Minibinder substitutions against a Halanaerobiales ArsR family regulator

The starting design was a minibinder that sat with three helices and an acidic loop against an ArsR family transcriptional regulator from Halanaerobiales. All structures and changes in binding described here were computed, and none was measured in the lab.

Target sequence: MDLMKVLKALSHQNRIRILNLLQKQQLCVCEIENIMQINQSNASRHLNKLKQAGLIYSNQAAHWVYYYLNNKLIAEHTFLNNLFTEETLNLEICQLDELRLQKYNKSNLTCVNLSNDTSILDKI

Starting design: QEFSEAIISIIARELLETLEEEEENDDDDDDDAEENRKALYSIARLMAKSGSKQFRRLGRRILSQ

Backbone model:
């Protein structure tokens, strides 16, 4: 583990928000930007910083790049596990992100719909 | 692995200094040095409570800055 890179990557609220969402399920960048209500360049920059720290991985499935947690790294360090049980539970914005994730999961929306209309999650 | 107190202090100082400098140069308008420092302190509290011995020492040192 590169401790400096990890701690710097964790030192941003939006990167904590991304990690909280990815703890629930893998997501593509358009899903992340619509759920968190941030723009694509912002989401992509944060995802890259998390990847460079080794906290997340990416995989291409068909037309979309999906991101997911490095669960091995997180499981090896108790303070990283506690991020998801203590820090994210105390951040109201993470609670709002989780509600929007649930709304998305109950919909029939996909990355195609989200890429065509960045506000579509608010219309349903 | 075990770090001396001097090494722990250097790591804590470099981390906080880097956050302030890097945030100014990221070209991202969602960067805020104060909010980023708050996020670091939250992680440091987790480290101090539940880290290995070295992570607890580092977490406590960050919080004392």
């Amino acid at each position: 583990m590169d401790l400096m890179k990890v701690l710097k990557a964790l030192s941003h609220q939006n990167r904590i928000r991304i990690l909280n969402l990815l703890q629930k399920q893998q997501l593509c960048v358009c899903e992340i930007e619509n759920i968190m209500q941030i723009n694509q360049s912002n989401a992509s920059r944060h995802l890259n910083k998390l990847k460079q720290a080794g906290l997340i991985y990416s995989n291409q499935a068909a037309h979309w790049v999906y991101y997911y947690l490095n669960n091995k790294l997180i499981a090896e360090h108790t303070f990283l596990n506690n991020l998801f049980t203590e820090e994210t539970l105390n951040l109201e914005i993470c609670q709002l992100d989780e509600l929007r994730l649930q709304k998305y999961n109950k919909s029939n929306l996909t990355c195609v719909n989200l890429s065509n209309d960045t506000s579509i999650l608010d219309k349903i | 692995q075990e770090f001396s107190e001097a090494i722990i202090s250097i790591i804590a100082r470099e981390l906080l200094e880097t956050l302030e400098e890097e945030e100014e140069n990221d070209d991202d308008d969602d960067d805020d040095a104060e909010e980023n420092r708050k996020a670091l302190y939250s992680i440091a509290r987790l480290m101090a409570k539940s880290g290995s011995k070295q992570f607890r020492r580092l977490g406590r040192r960050i919080l004392s800055q």

Binder helix 1 lay along target M4, L7, K8 and S11, and the loop after it met target H12, N14 and R45. Helix 2 ran from target S11 across L10, F79 and L83 to E86 and E87, while helix 3 rested near target L3. Each variant was built on and compared with the template, the best design up to that point. Substitutions always refer to the binder.

The first variant, E35I, replaced a helix 2 glutamate that had no stable target contact. The predicted effect was negative. The isoleucine packed against target Q13, but binder A39 lost touch with target H12. A branched hydrophobic side chain may have suited this polar edge poorly.

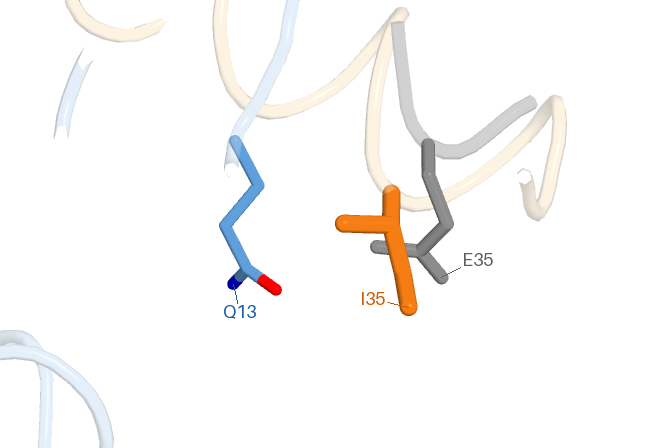
E35I beside target Q13, with the old side chain in gray, the new one in orange and target residues in blue. Here and below, any dashes link polar atoms that lie close in one sampled model; the text goes by what most predictions agree on, which may be fewer bonds.

F55R/R61F changed helix 3, where F55 lay against target M1, L3, H77 and F79, and R61 made no lasting contact. A large predicted loss followed. The arginine stayed on target L3 and F79 and hydrogen bonded to H77, but left M1; the new phenylalanine found no partner. A charge on this mostly nonpolar patch was a plausible cause, though the substitutions were not separated.

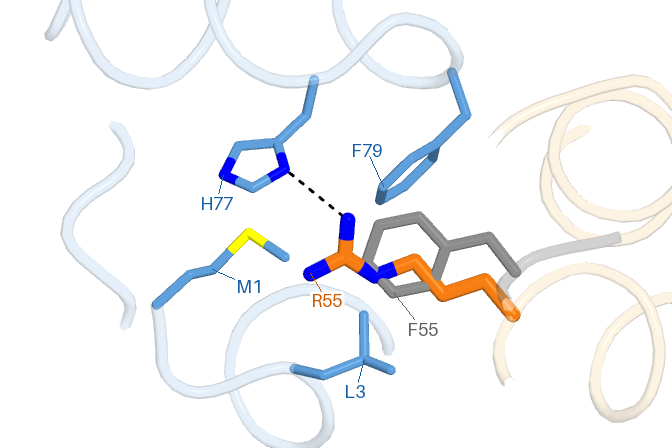
F55R with target M1, L3, H77 and F79.

In T18Y/S42M, the helix 1 threonine had rested on target K8, and the helix 2 serine had hydrogen bonded to target E87. The pair gave a predicted gain and became the template. The tyrosine stayed on K8, while the methionine spread over target I16, L83 and E87. Covering more hydrophobic surface probably helped, but either substitution could have been responsible.

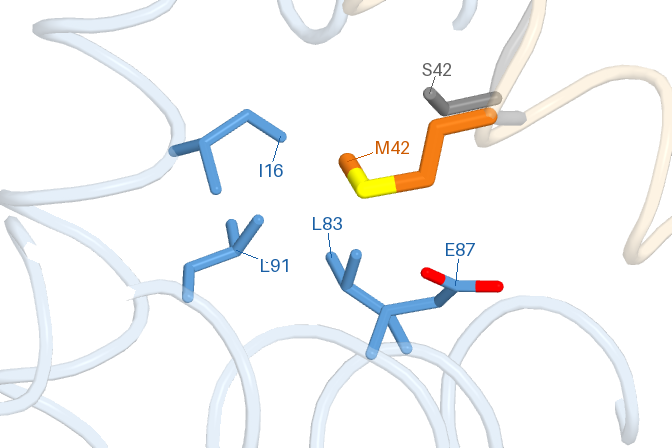
S42M with target I16, L83, E87 and L91.

L58F enlarged a helix 3 residue that touched target L3. Predicted binding was essentially unchanged, and the template stayed. The ring packed on the same L3, apparently adding little to what leucine offered.

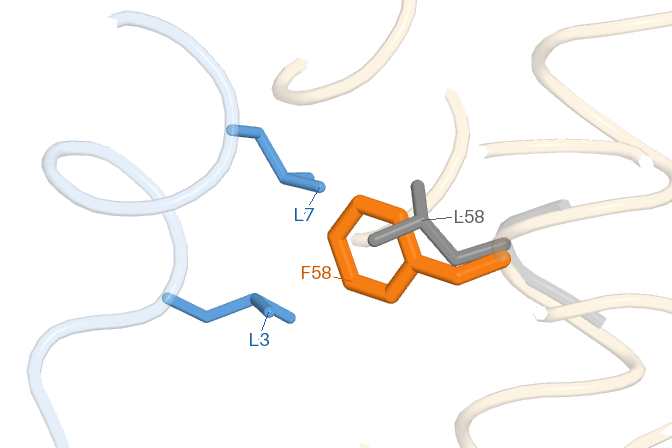
L58F with target L3 and L7.

D31N/A39G altered a loop aspartate that grazed target H12 and a helix 2 alanine seated on target S11 and H12. The predicted effect was strongly negative. The asparagine still only brushed H12, but the glycine held no regular contact. Losing the methyl group, along with glycine's tendency to loosen helices, was the likelier explanation.

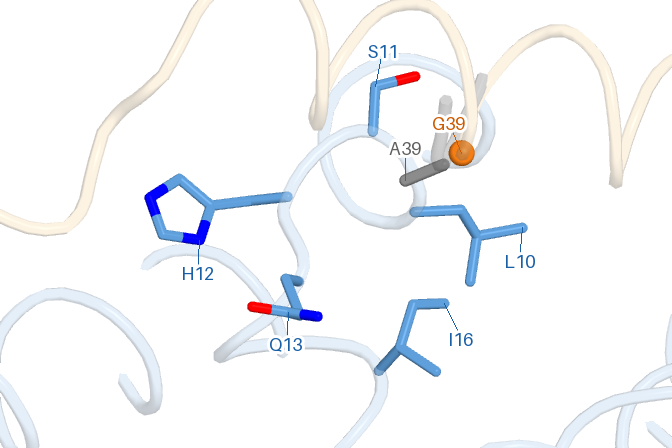
A39G with target L10, S11, H12, Q13 and I16.

M47L/F55G changed the helix 2 methionine on target L7 and F79 and the phenylalanine on target M1, L3 and F79. The prediction hardly moved, so the template was retained. Leucine kept the methionine's partners, whereas glycine only skimmed L3. The ring at 55 thus seemed dispensable here, suggesting that any harm from arginine came from what it introduced.

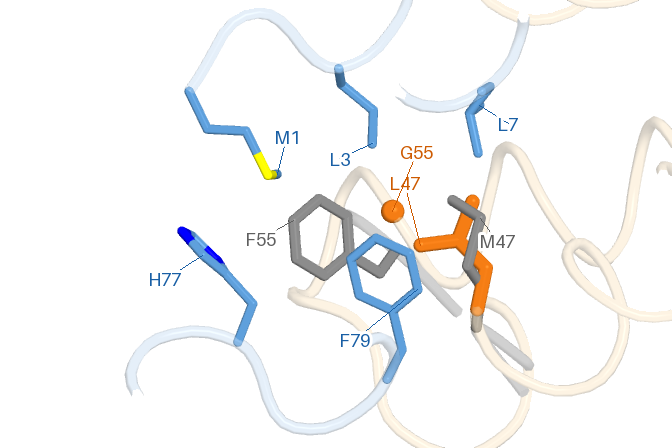
M47L/F55G with target M1, L3, L7, H77 and F79.

L46K put a charge in helix 2 where leucine had packed against target F79, N82, L83 and E87. It brought a large predicted loss. The lysine formed salt bridges with target E86 and E87 but left F79, and binder K49 lost its own bridge to E86. Exposed ion pairs apparently could not replace the hydrophobic packing.

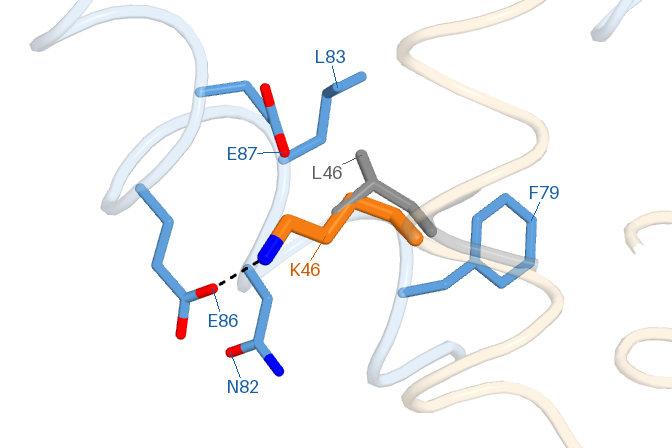
L46K with target F79, N82, L83, E86 and E87.

L19K/D29E replaced a helix 1 leucine lying on target S11 and a loop aspartate at the fringe of target N42. The predicted effect was neutral, and neither was kept. Both new side chains lacked stable target contacts, while binder E14 gained a salt bridge to target K8. The old contacts were either minor or compensated for.

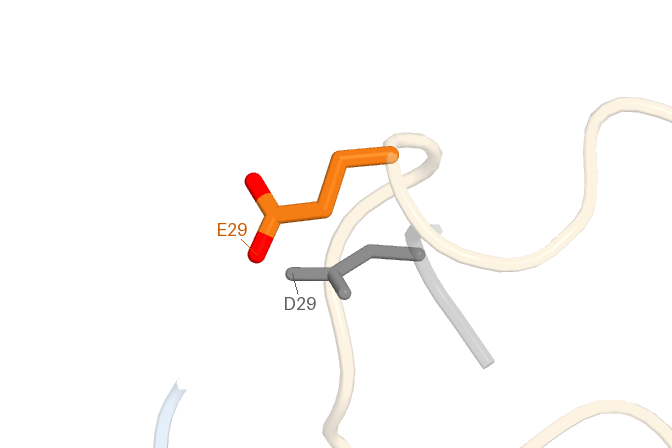
D29E, with the old binder laid onto the new pose and no target residue close enough to draw.

L46F/K49H changed the leucine on target F79, N82, L83 and E87, together with the binder lysine paired with target E86. The result was a large predicted loss. Phenylalanine packed on target F79, N82, L83 and T88, histidine made no lasting contact, and binder M42 came off target L83. Crowding by the ring, the missing salt bridge or both could have accounted for it.

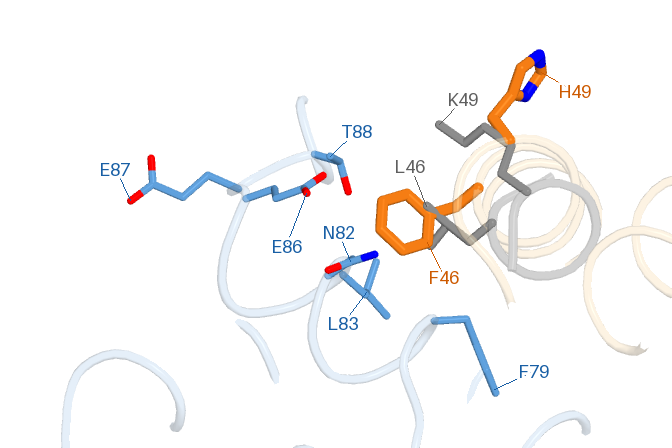
L46F/K49H with target F79, N82, L83, E86, E87 and T88.

L19Q/F55R made polar the residue on target S11 and the one on target M1, L3 and F79. Predicted binding fell sharply. The glutamine hydrogen bonded to the S11 backbone, but the arginine only brushed its patch, and binder I43 and L46 both left target F79. Since position 19 had tolerated lysine, suspicion fell on the arginine, although it was never tried alone.

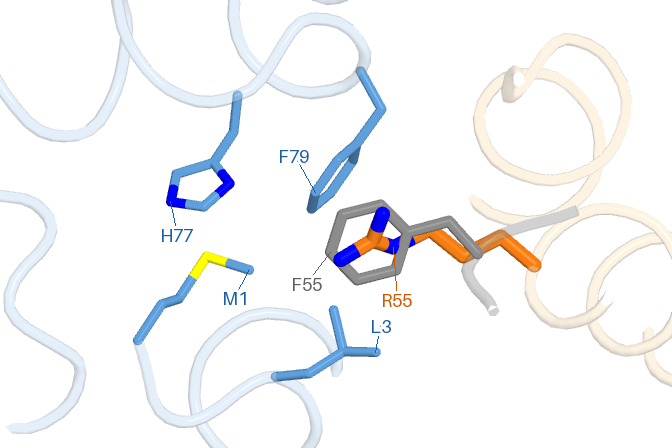
F55R with target M1, L3, H77 and F79.

E22D shortened a helix 1 glutamate that was marginally in contact with target K49. There was no appreciable predicted change, and the template stood. The aspartate had no consistent partner, so the original contact probably mattered little.

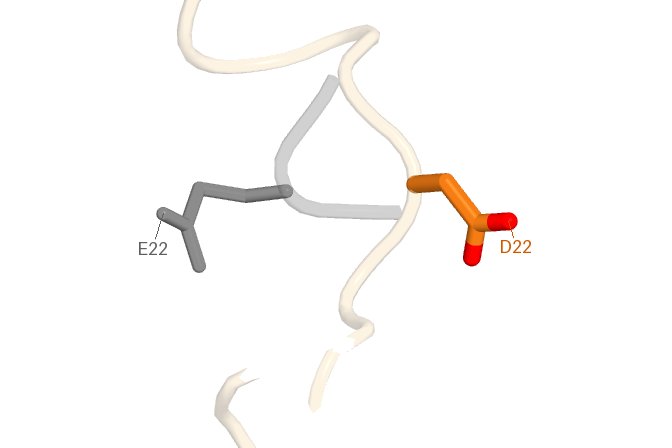
E22D, with the old binder laid onto the new pose and no target residue near enough to show.

I43M replaced the helix 2 isoleucine set against target L10, F79 and L83. The predicted effect was negative. Methionine reached the same residues, but binder L46 lost target F79. The more rigid, branched isoleucine may have fitted this hydrophobic surface better.

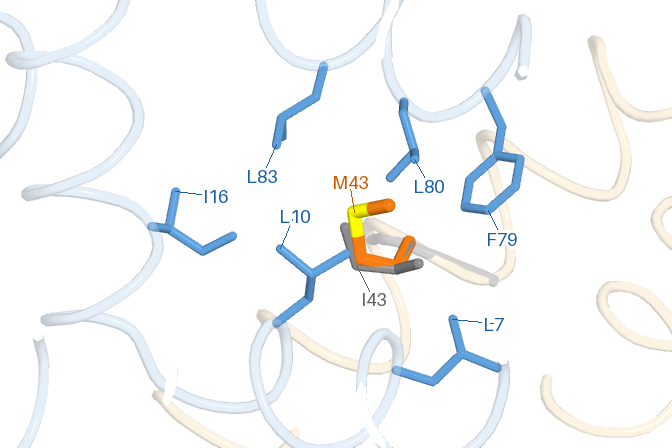
I43M with target L7, L10, I16, F79, L80 and L83.

A39G, now alone, removed the methyl group resting on target S11 and H12. This produced a large predicted loss. Glycine made only glancing contact with target L10 and S11, and binder D30 lost its hydrogen bond to target N14. The substitution was therefore enough to explain the D31N/A39G result, probably through poorer packing or a less stable helix.

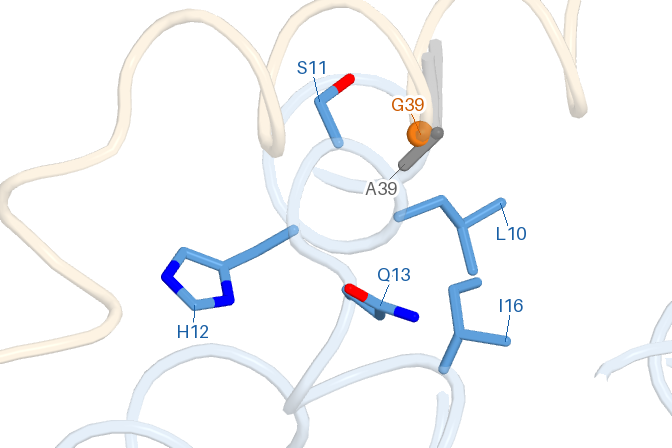
A39G with target L10, S11, H12, Q13 and I16.

M47G removed the side chain lying on target L7 and F79. Its predicted effect was strongly negative. Glycine had no stable contact, and binder I43 and L46 also came away from F79. Given that leucine had been tolerated, the position appeared to need hydrophobic bulk to support the surrounding packing.

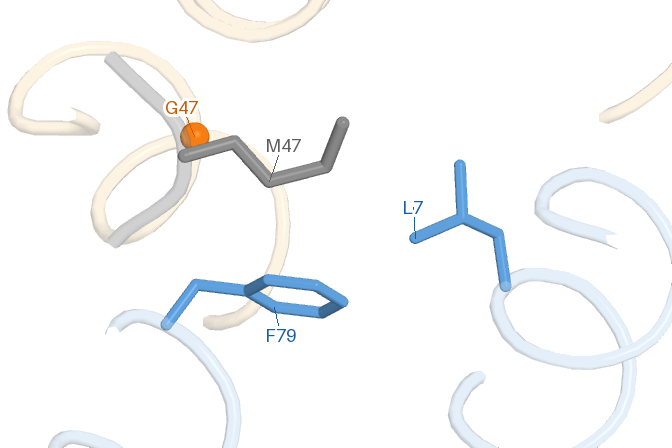
M47G with target L7 and F79.

E35K/L40F changed helix 2 residues that lightly touched target Q13 and S11, respectively. The prediction stayed about level, leaving the template in place. Lysine packed on Q13 and phenylalanine on S11, but binder A39 lost S11 and binder D28 lost its salt bridge to target R45. These shifts may have cancelled out.

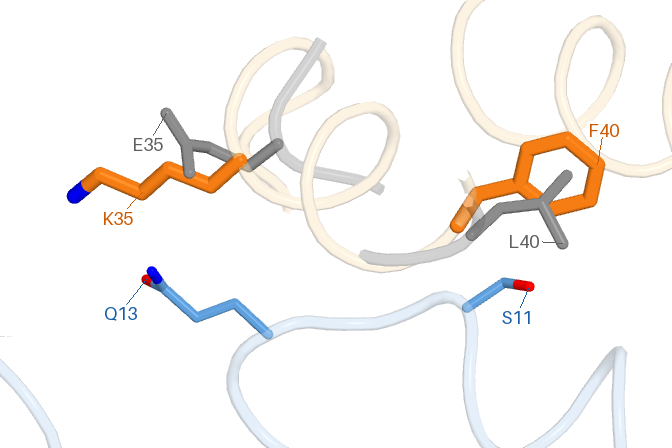
E35K/L40F with target S11 and Q13.

I11M replaced a helix 1 isoleucine that sat against target M4. The predicted effect was positive, and the variant became the template. Methionine kept that contact, while binder E14 gained packing on M4 and a salt bridge to target K8. The flexible, unbranched side chain may have let the helix settle better, though that bridge had also appeared in variants that did not improve.

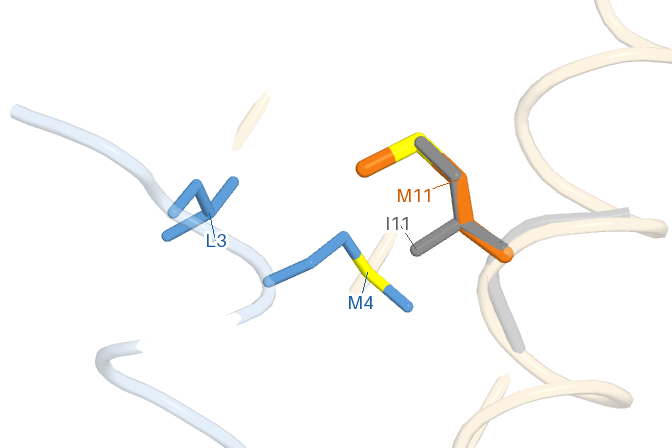
I11M with target L3 and M4.

M47L, on its own this time, exchanged the methionine on target L7 and F79. It made no real predicted difference and was not adopted. Leucine packed on both, consistent with a site that accepted either medium-sized hydrophobic residue.

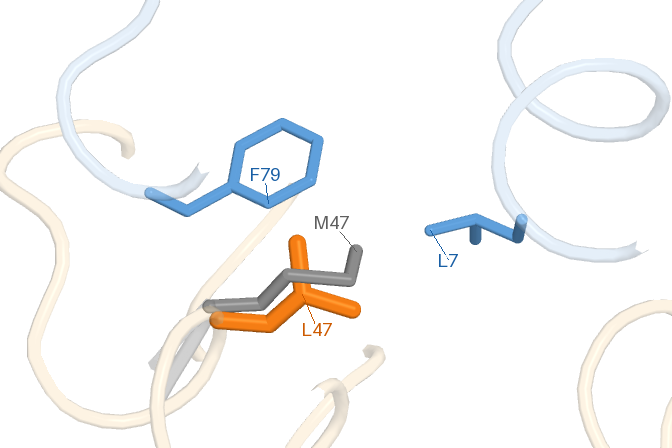
M47L with target L7 and F79.

L19I/R37K changed the leucine on target S11 and a helix 2 arginine without a regular target contact. A predicted gain made this the new template. Isoleucine stayed on S11 and lysine remained unengaged, while binder E22 and D31 gained salt bridges to target R45. The acidic region may have shifted favorably, but the contacts at the substituted positions did not explain the gain.

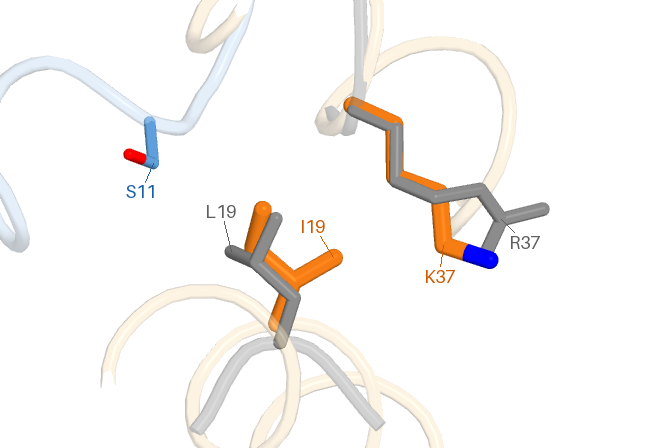
L19I/R37K with target S11.

M11L/E14Q altered the methionine on target M4 and the helix 1 glutamate that packed on target M4 and K8 and paired with the lysine's charge. The outcome was a predicted loss. Leucine still lay on M4, but glutamine only grazed it and no longer held K8. The missing salt bridge was a likely contributor, although a preference for methionine at 11 could not be excluded.

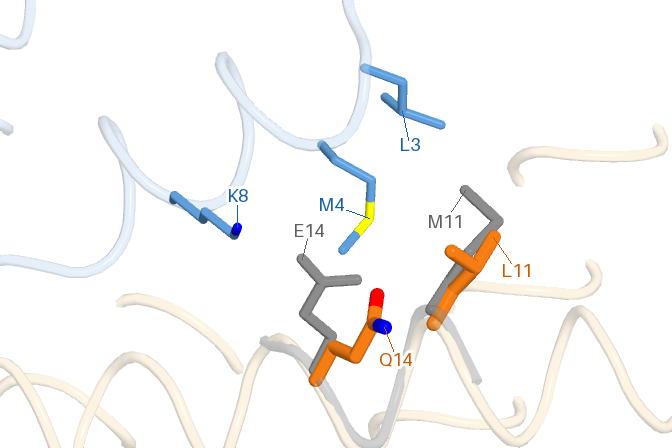
M11L/E14Q with target L3, M4 and K8.

The best design overall carried I11M/T18Y/L19I/R37K/S42M. It showed a large predicted gain over the start, and its interface was modelled with confidence.

Final design: QEFSEAIISIMARELLEYIEEEEENDDDDDDDAEENKKALYMIARLMAKSGSKQFRRLGRRILSQ

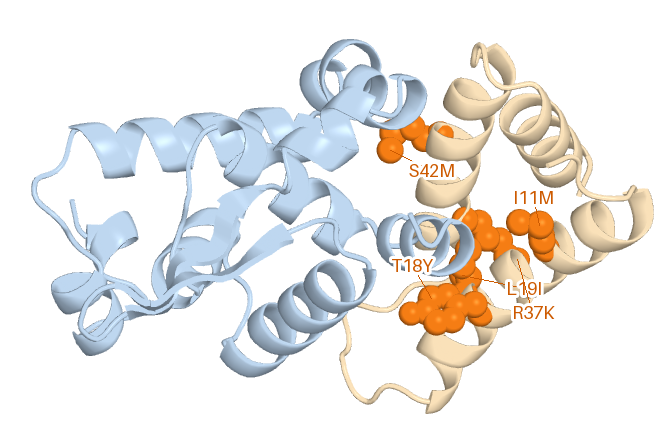
The final complex, with the target in pale blue, the binder in pale orange and the side chains that differ from the start as orange spheres.

The predictions favored a hydrophobic face on binder helix 2 covering target L7, L10, I16, F79 and L83. That meant isoleucine over methionine at 43, leucine at 46 and either methionine or leucine at 47, with alanine at 39 close against target S11. M42 extended this face, though its benefit was seen only together with Y18. On helix 1, methionine at 11 was preferred against target M4, beside L15 and a glutamate at 14 paired with target K8. I19 and K37 were favored as a pair.

Complementary charges bordered this core in the final model. Binder E22, D26, D28 and D31 gathered around target R45, and binder R45 and K49 met target E87 and E86, although most of these pairings were not tested directly. Positions 55 and 58 on helix 3 allowed some change in size. The predictions argued against glycine at 39 or 47, lysine at 46 and isoleucine at 35, as well as the combinations L46F/K49H and M11L/E14Q and, by inference, arginine at 55.